Designing a minibinder for Immunity protein 35

The target is Immunity protein 35 from Actinomycetota, or possibly one domain of it.

Target sequence: MNVAELRALFDAEGVDPDSYWLDGGLPTEAYVLERRASGWAVYYSERGQRSGEMRFETEGEACDRLRAMVLRDSSTRRRR

The starting binder has 78 residues: GEIEEEVERHLSELFDLIEAKDAEEFERHLRRYVRKYRRYFRRDPRRREKVMRRFRRLYNAFRSQGIELENLEGEFDQ

A model of the two together, with the target as the first chain:
Amino acid sequence: MNVAELRALFDAEGVDPDSYWLDGGLPTEAYVLERRASGWAVYYSERGQRSGEMRFETEGEACDRLRAMVLRDSSTRRRR
Amino acid sequence: GEIEEEVERHLSELFDLIEAKDAEEFERHLRRYVRKYRRYFRRDPRRREKVMRRFRRLYNAFRSQGIELENLEGEFDQ
């Protein structure tokens, strides 16, 4: 799975776009995917801090982990 | 106000426990804080939901690292 596929999956699943960020950094209250010089990182970001950071060698591994992390959290779904 | 500052301190404590990989203390503190604020905001469901979401996000972040935590999902939705 790559970043474009992951974004399309989140849209199809009704994930609130404010709950995740695929371009790294320190967004407010979001699960983040960040490309690093050597590999990828996945973490939760709030108040300028990273929490629960995990590192992966490949884009596919990182995308799979972010997918699982976001979908596991029911608060990431848009309410009807 | 004072309650918002207290919430921030408790979130910071949980962040530190995640960094220390202290699952037992994390669970004990998280359960205590969630129960406290669920009762405190019982007549303000919008603020309760916002506060619970922040605690849930830290819980989800910690368990995603492969750490075995108790299933506390039910605590956030009551």

The target's site spans strands carrying Glu29, Tyr31, Tyr44, Glu46, Gln49 and Ser51, loops carrying Arg47, Gly52 and Asp73, and helical residues including Met69, Arg72 and Ser75. The binder meets it with helices 1 and 3. All structures and binding outcomes here are computational estimates, and none has been measured. Each design edits the incumbent, the best binder so far, and is compared with it.

Problem: Predict how alanine 61 to threonine shifts affinity.

Solution: Sharply downward; no reliable pose is predicted. The binder's Ala61, in helix 3, only grazes target Tyr44, Ser51, Gly52 and Met69. A hydroxyl may be hard to accommodate in this partly nonpolar spot.

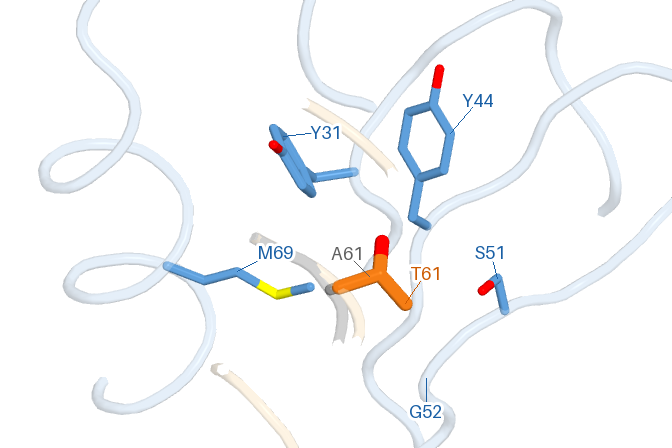
Alanine 61 to threonine, overlaid on the earlier pose near target Tyr44 and Ser51, with the old side chain gray, the new orange and target residues blue. These views use one predicted model apiece and draw its polar contacts as dashes; only those that persist from model to model count as bonds in the text.

Problem: What verdict would you give arginine 57 to glutamate?

Solution: Very unfavourable; the modelled complex becomes uncertain. The binder's Arg57, in helix 3, lies against target Tyr31 and Tyr44, forms a salt bridge with Asp73, and hydrogen-bonds to Ser75 and the Glu29 backbone. Glutamate would face Asp73 with a like charge.

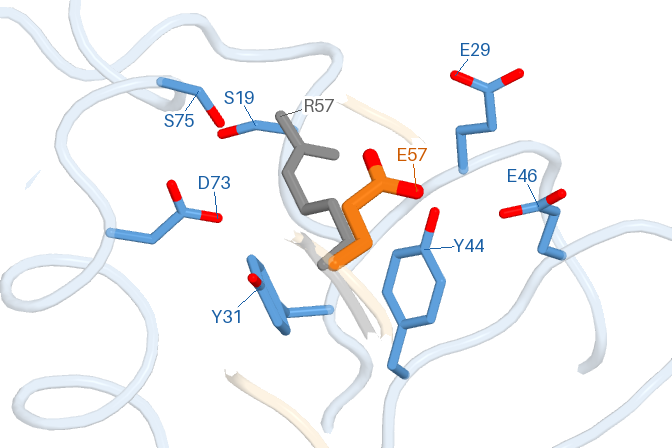
Arginine 57 to glutamate, overlaid near target Tyr31, Tyr44 and Asp73.

Problem: Suppose alanine 61 to valine is introduced. What happens to binding?

Solution: It is predicted to improve, making this the incumbent. Valine rests on target Tyr44 and Ser51, which alanine hardly reaches, and the binder's Phe15 also gains contact with Tyr44. Valine is shaped like threonine, so nonpolar filling seems to be what helps.

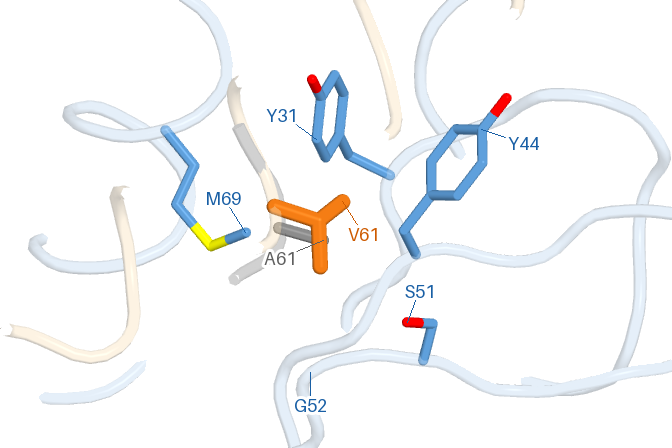
Alanine 61 to valine beside target Tyr44 and Ser51.

Problem: Predict the effect of phenylalanine 15 to methionine with leucine 58 to phenylalanine.

Solution: Predicted affinity drops steeply, with no dependable pose. The binder's Phe15, in helix 1, and Leu58, in helix 3, both lean on target Tyr44. Reshaping both may spoil that fit, though either edit could be responsible.

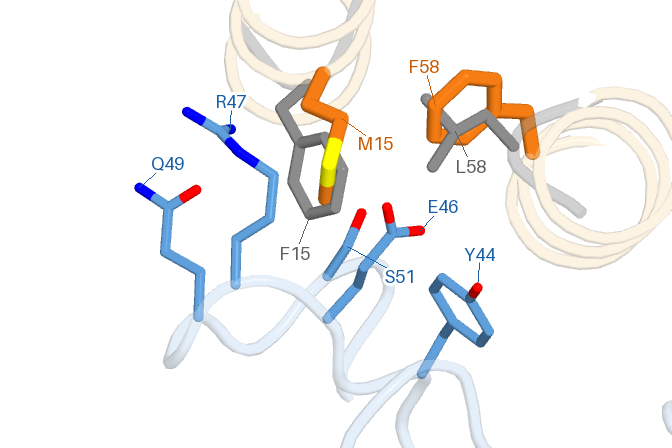
Phenylalanine 15 to methionine and leucine 58 to phenylalanine, overlaid near target Tyr44 and Ser51.

Problem: What is your verdict on arginine 54 to histidine with glutamine 65 to valine?

Solution: Strongly unfavourable; no convincing complex is predicted. In helix 3, the binder's Arg54 forms salt bridges with target Glu29 and Glu46, while its Gln65 only brushes the target. Short, mostly neutral histidine is the likelier culprit, but the edits are not separated.

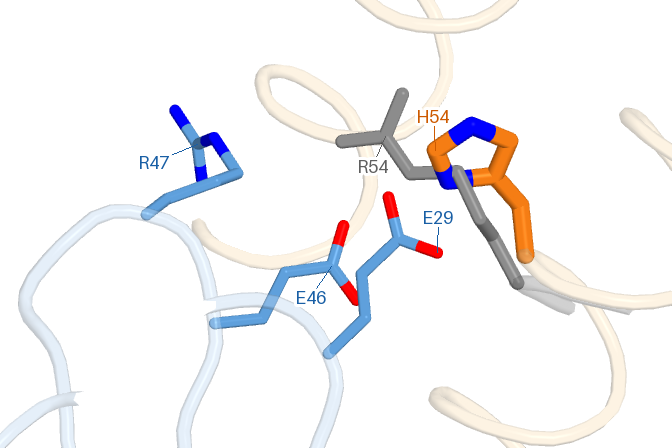
Arginine 54 to histidine, overlaid near target Glu29 and Glu46.

Problem: Suppose the binder receives arginine 53 to glutamine. How does it fare?

Solution: Binding is expected to weaken. This helix 3 position keeps its contact with target Ser75 but loses its salt bridge to Glu29. The binder's Lys50 takes up that pairing, apparently without fully compensating.

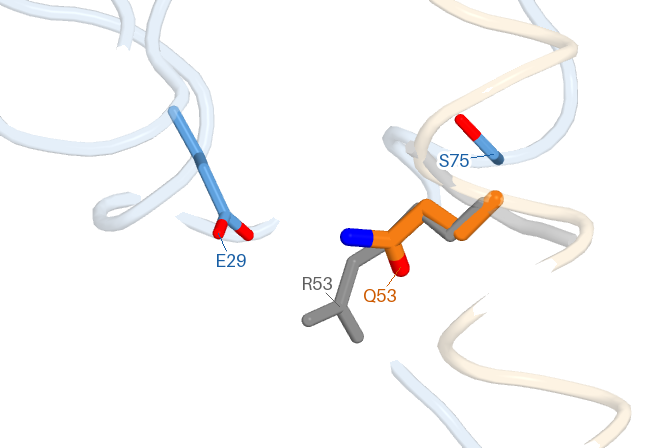
Arginine 53 to glutamine near target Glu29 and Ser75.

Problem: With valine now at position 61, predict the effect of arginine 57 to glutamate.

Solution: Predicted affinity again falls sharply, and the pose is unresolved. Valine's extra packing evidently cannot offset placing an acid beside target Asp73 and losing arginine's hydrogen bonds.

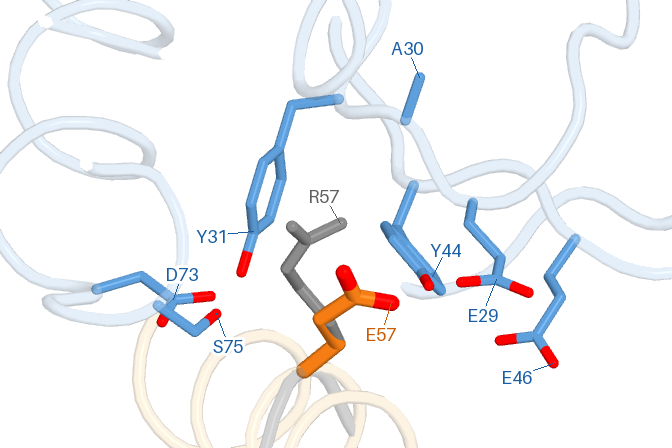
Arginine 57 to glutamate, overlaid near target Glu29, Asp73 and Ser75.

Problem: What verdict does arginine 57 to lysine deserve?

Solution: Very unfavourable; the prediction finds no firm placement. Lysine keeps the charge, so charge alone seems insufficient. Arginine's flat guanidinium group can lie against the target's tyrosines while donating several hydrogen bonds, which lysine's amine cannot match.

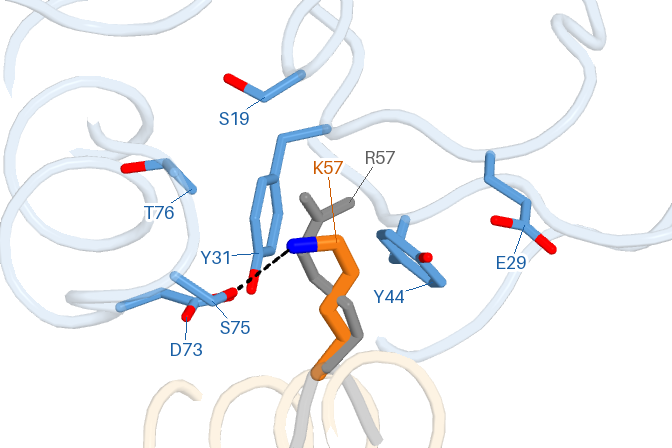
Arginine 57 to lysine near target Tyr31, Tyr44 and Asp73.

Problem: Suppose serine 12 to glycine and arginine 57 to asparagine are introduced. What follows?

Solution: Modelled binding weakens greatly, leaving no trustworthy pose. The binder's Ser12 scarcely reaches target Arg47, although glycine could loosen helix 1. Asparagine lacks the reach and charge to pair with target Asp73, and the other position 57 results suggest this is the main cause.

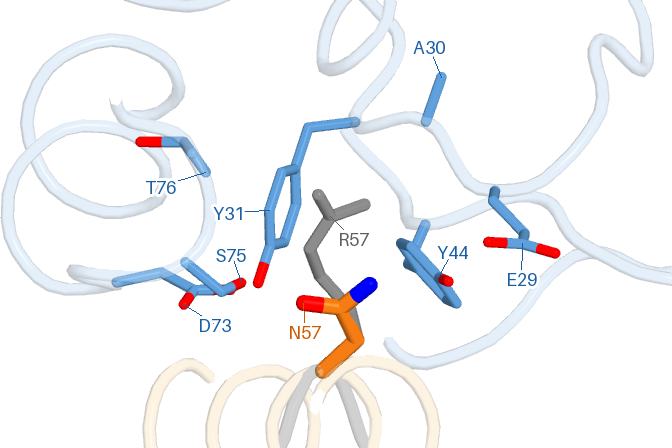
Arginine 57 to asparagine, overlaid near target Tyr31, Tyr44 and Asp73.

Problem: Predict which way leucine 58 to arginine moves affinity.

Solution: Far downward in the prediction. Arginine gains a salt bridge with target Glu46 but gives up leucine's packing on Tyr44, and the binder's Phe15 loses contact with Tyr44 and Ser51. The ion pair seems a poor trade for that nonpolar cluster.

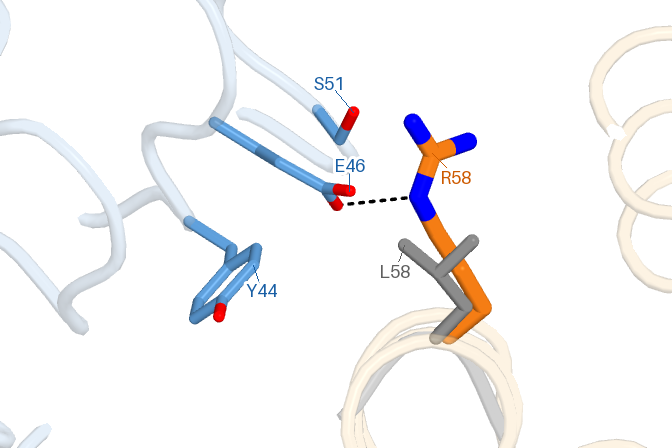
Leucine 58 to arginine near target Tyr44 and Glu46.

Problem: How would you judge glutamate 5 to arginine with phenylalanine 15 to isoleucine?

Solution: Favourable; predicted binding rises, and both helix 1 edits enter the incumbent. Position 5 makes no lasting target contact before or after. Isoleucine trades phenylalanine's contact with target Tyr44 for Glu46 and Gln49, keeping Ser51. The binder's Ser12 and Glu19 gain hydrogen bonds to target Gln49 and the Gly52 backbone, while its Arg56 and Arg57 each lose one. Helix 1 may sit better, but neither edit is tested alone.

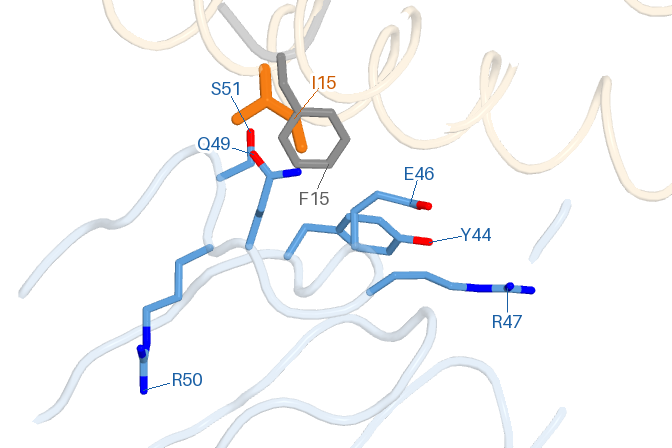
Phenylalanine 15 to isoleucine beside target Glu46, Gln49 and Ser51.

Problem: Suppose leucine 11 to isoleucine is made. What happens to binding?

Solution: It is predicted to weaken. Isoleucine, in helix 1, presses on target Glu46, which leucine only skims. The contacts do not explain the decline.

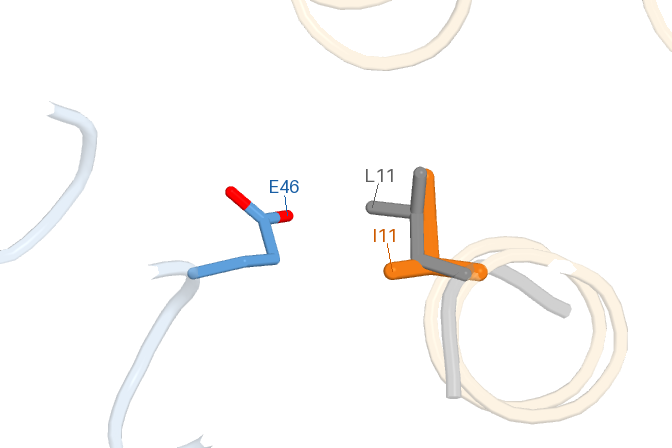
Leucine 11 to isoleucine beside target Glu46.

Problem: Predict the effect of valine 34 to alanine with valine 61 to threonine.

Solution: Computed affinity drops sharply, without a credible pose. The binder's Val34, in helix 2, has no stable target contact, though shrinking it could disturb the fold. Threonine makes the contact with target Tyr44 and Ser51 more polar.

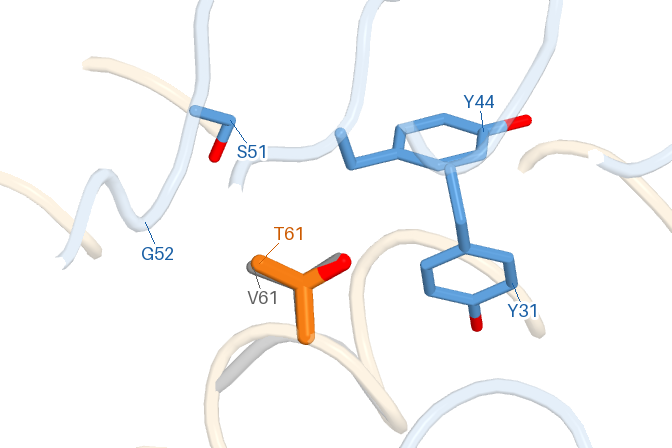
Valine 61 to threonine, overlaid near target Tyr44 and Ser51.

Problem: What verdict would you give valine 61 to threonine alone?

Solution: Strongly unfavourable; the predicted pose is again uncertain. Exchanging one methyl for a hydroxyl is enough, probably because the hydroxyl sheds water against target Tyr44 without finding a good partner.

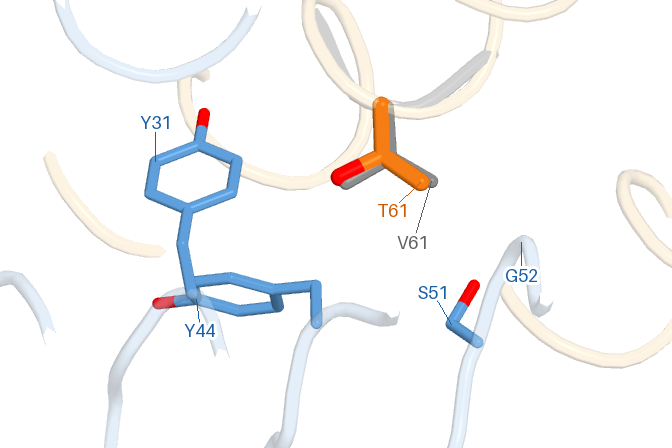
Valine 61 to threonine, overlaid near target Tyr31, Tyr44 and Gly52.

Problem: Suppose serine 12 to aspartate accompanies valine 61 to threonine. What happens?

Solution: Binding is expected to weaken greatly, with no settled pose. The binder's Ser12 hydrogen-bonds to target Gln49 in the incumbent, but threonine alone causes a similar drop, so this says little about aspartate.

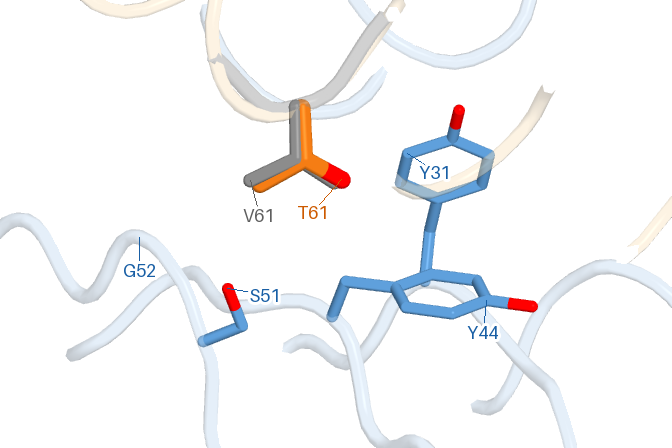
Valine 61 to threonine, overlaid near target Tyr44, Ser51 and Gly52.

Problem: Predict how arginine 54 to isoleucine shifts affinity.

Solution: Steeply downward; no reliable complex is predicted. Isoleucine removes a like charge near target Arg47, but cannot form the salt bridges with Glu29 and Glu46, which appear to matter much more.

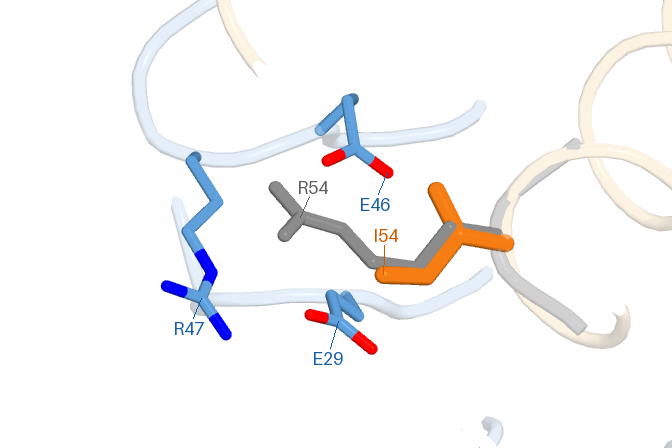
Arginine 54 to isoleucine, overlaid near target Glu29, Glu46 and Arg47.

Problem: What is your verdict on arginine 56 to methionine with valine 61 to alanine?

Solution: Very unfavourable; the modelled placement becomes doubtful. The binder's Arg56, in helix 3, lightly touches target Asp73, Ser74 and Ser75. Alanine gives up valine's packing, yet the starting binder docks with it, so losing charge near Asp73 may also contribute.

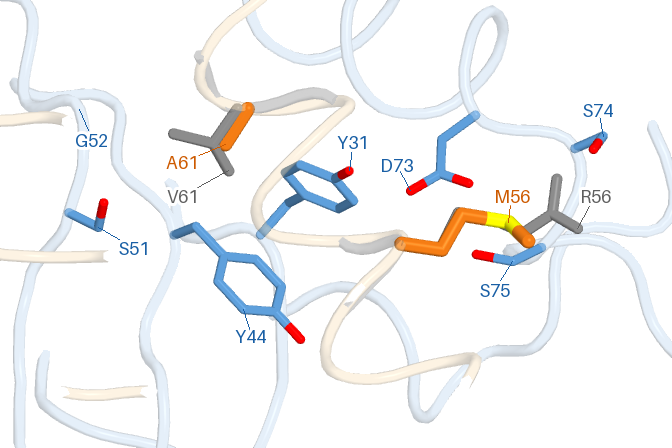
Arginine 56 to methionine and valine 61 to alanine, overlaid near target Asp73 and Tyr44.

Problem: Suppose glutamate 19 to aspartate is introduced. How does binding respond?

Solution: Little change is predicted, and the incumbent stays. The shorter side chain loses the hydrogen bond to the target's Gly52 backbone, suggesting that bond contributes little.

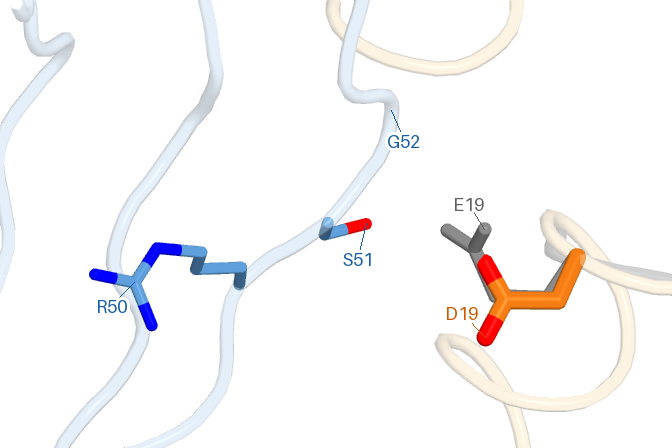
Glutamate 19 to aspartate near target Ser51 and Gly52.

Problem: Predict the effect of serine 12 to aspartate alone.

Solution: Predicted affinity rises, and the edit is kept. A hydrogen bond to target Gln49 gives way to a salt bridge with Arg47. The binder's Glu8 loses its own bridge to Arg47 but gains packing and a backbone hydrogen bond there, so helix 1 may grip this loop better.

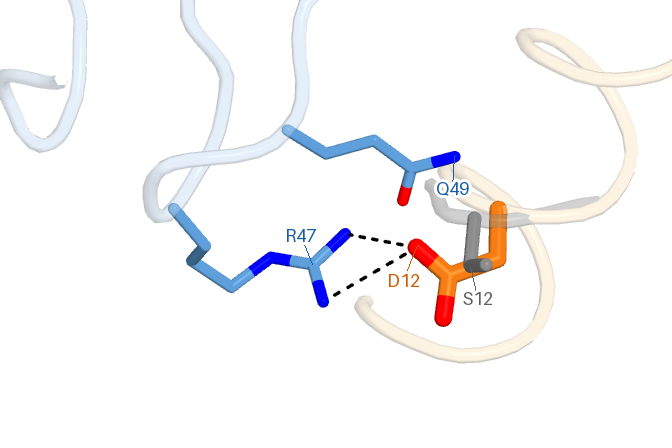
Serine 12 to aspartate near target Arg47 and Gln49.

This design is the best overall, carrying Arg5, Asp12, Ile15 and Val61. Its modelled interface is confident, and its predicted binding far exceeds the starting binder's.

Final sequence: GEIEREVERHLDELIDLIEAKDAEEFERHLRRYVRKYRRYFRRDPRRREKVMRRFRRLYNVFRSQGIELENLEGEFDQ

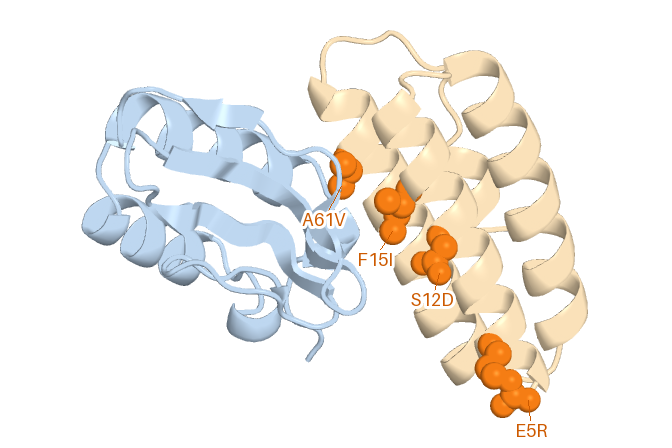
The final complex, with the target pale blue, the binder pale orange and the changed side chains as orange spheres.

The predictions favor a binder with a nonpolar patch flanked by matched charges. Helix 3 needs Arg57 against target Tyr31, Tyr44 and Asp73, and Arg54 between target Glu29 and Glu46, with support from Arg53. Binder Leu58 and Val61 suit the face of target Tyr44. In helix 1, the predictions favor an acid at position 12 opposite target Arg47, leucine over isoleucine at 11, and isoleucine at 15, though that was tested only alongside Arg5. Position 19 accepts either acid. They argue against replacing Arg57, even with lysine, removing the charge at 53 or 54, and putting a charge at 58 or a hydroxyl at 61.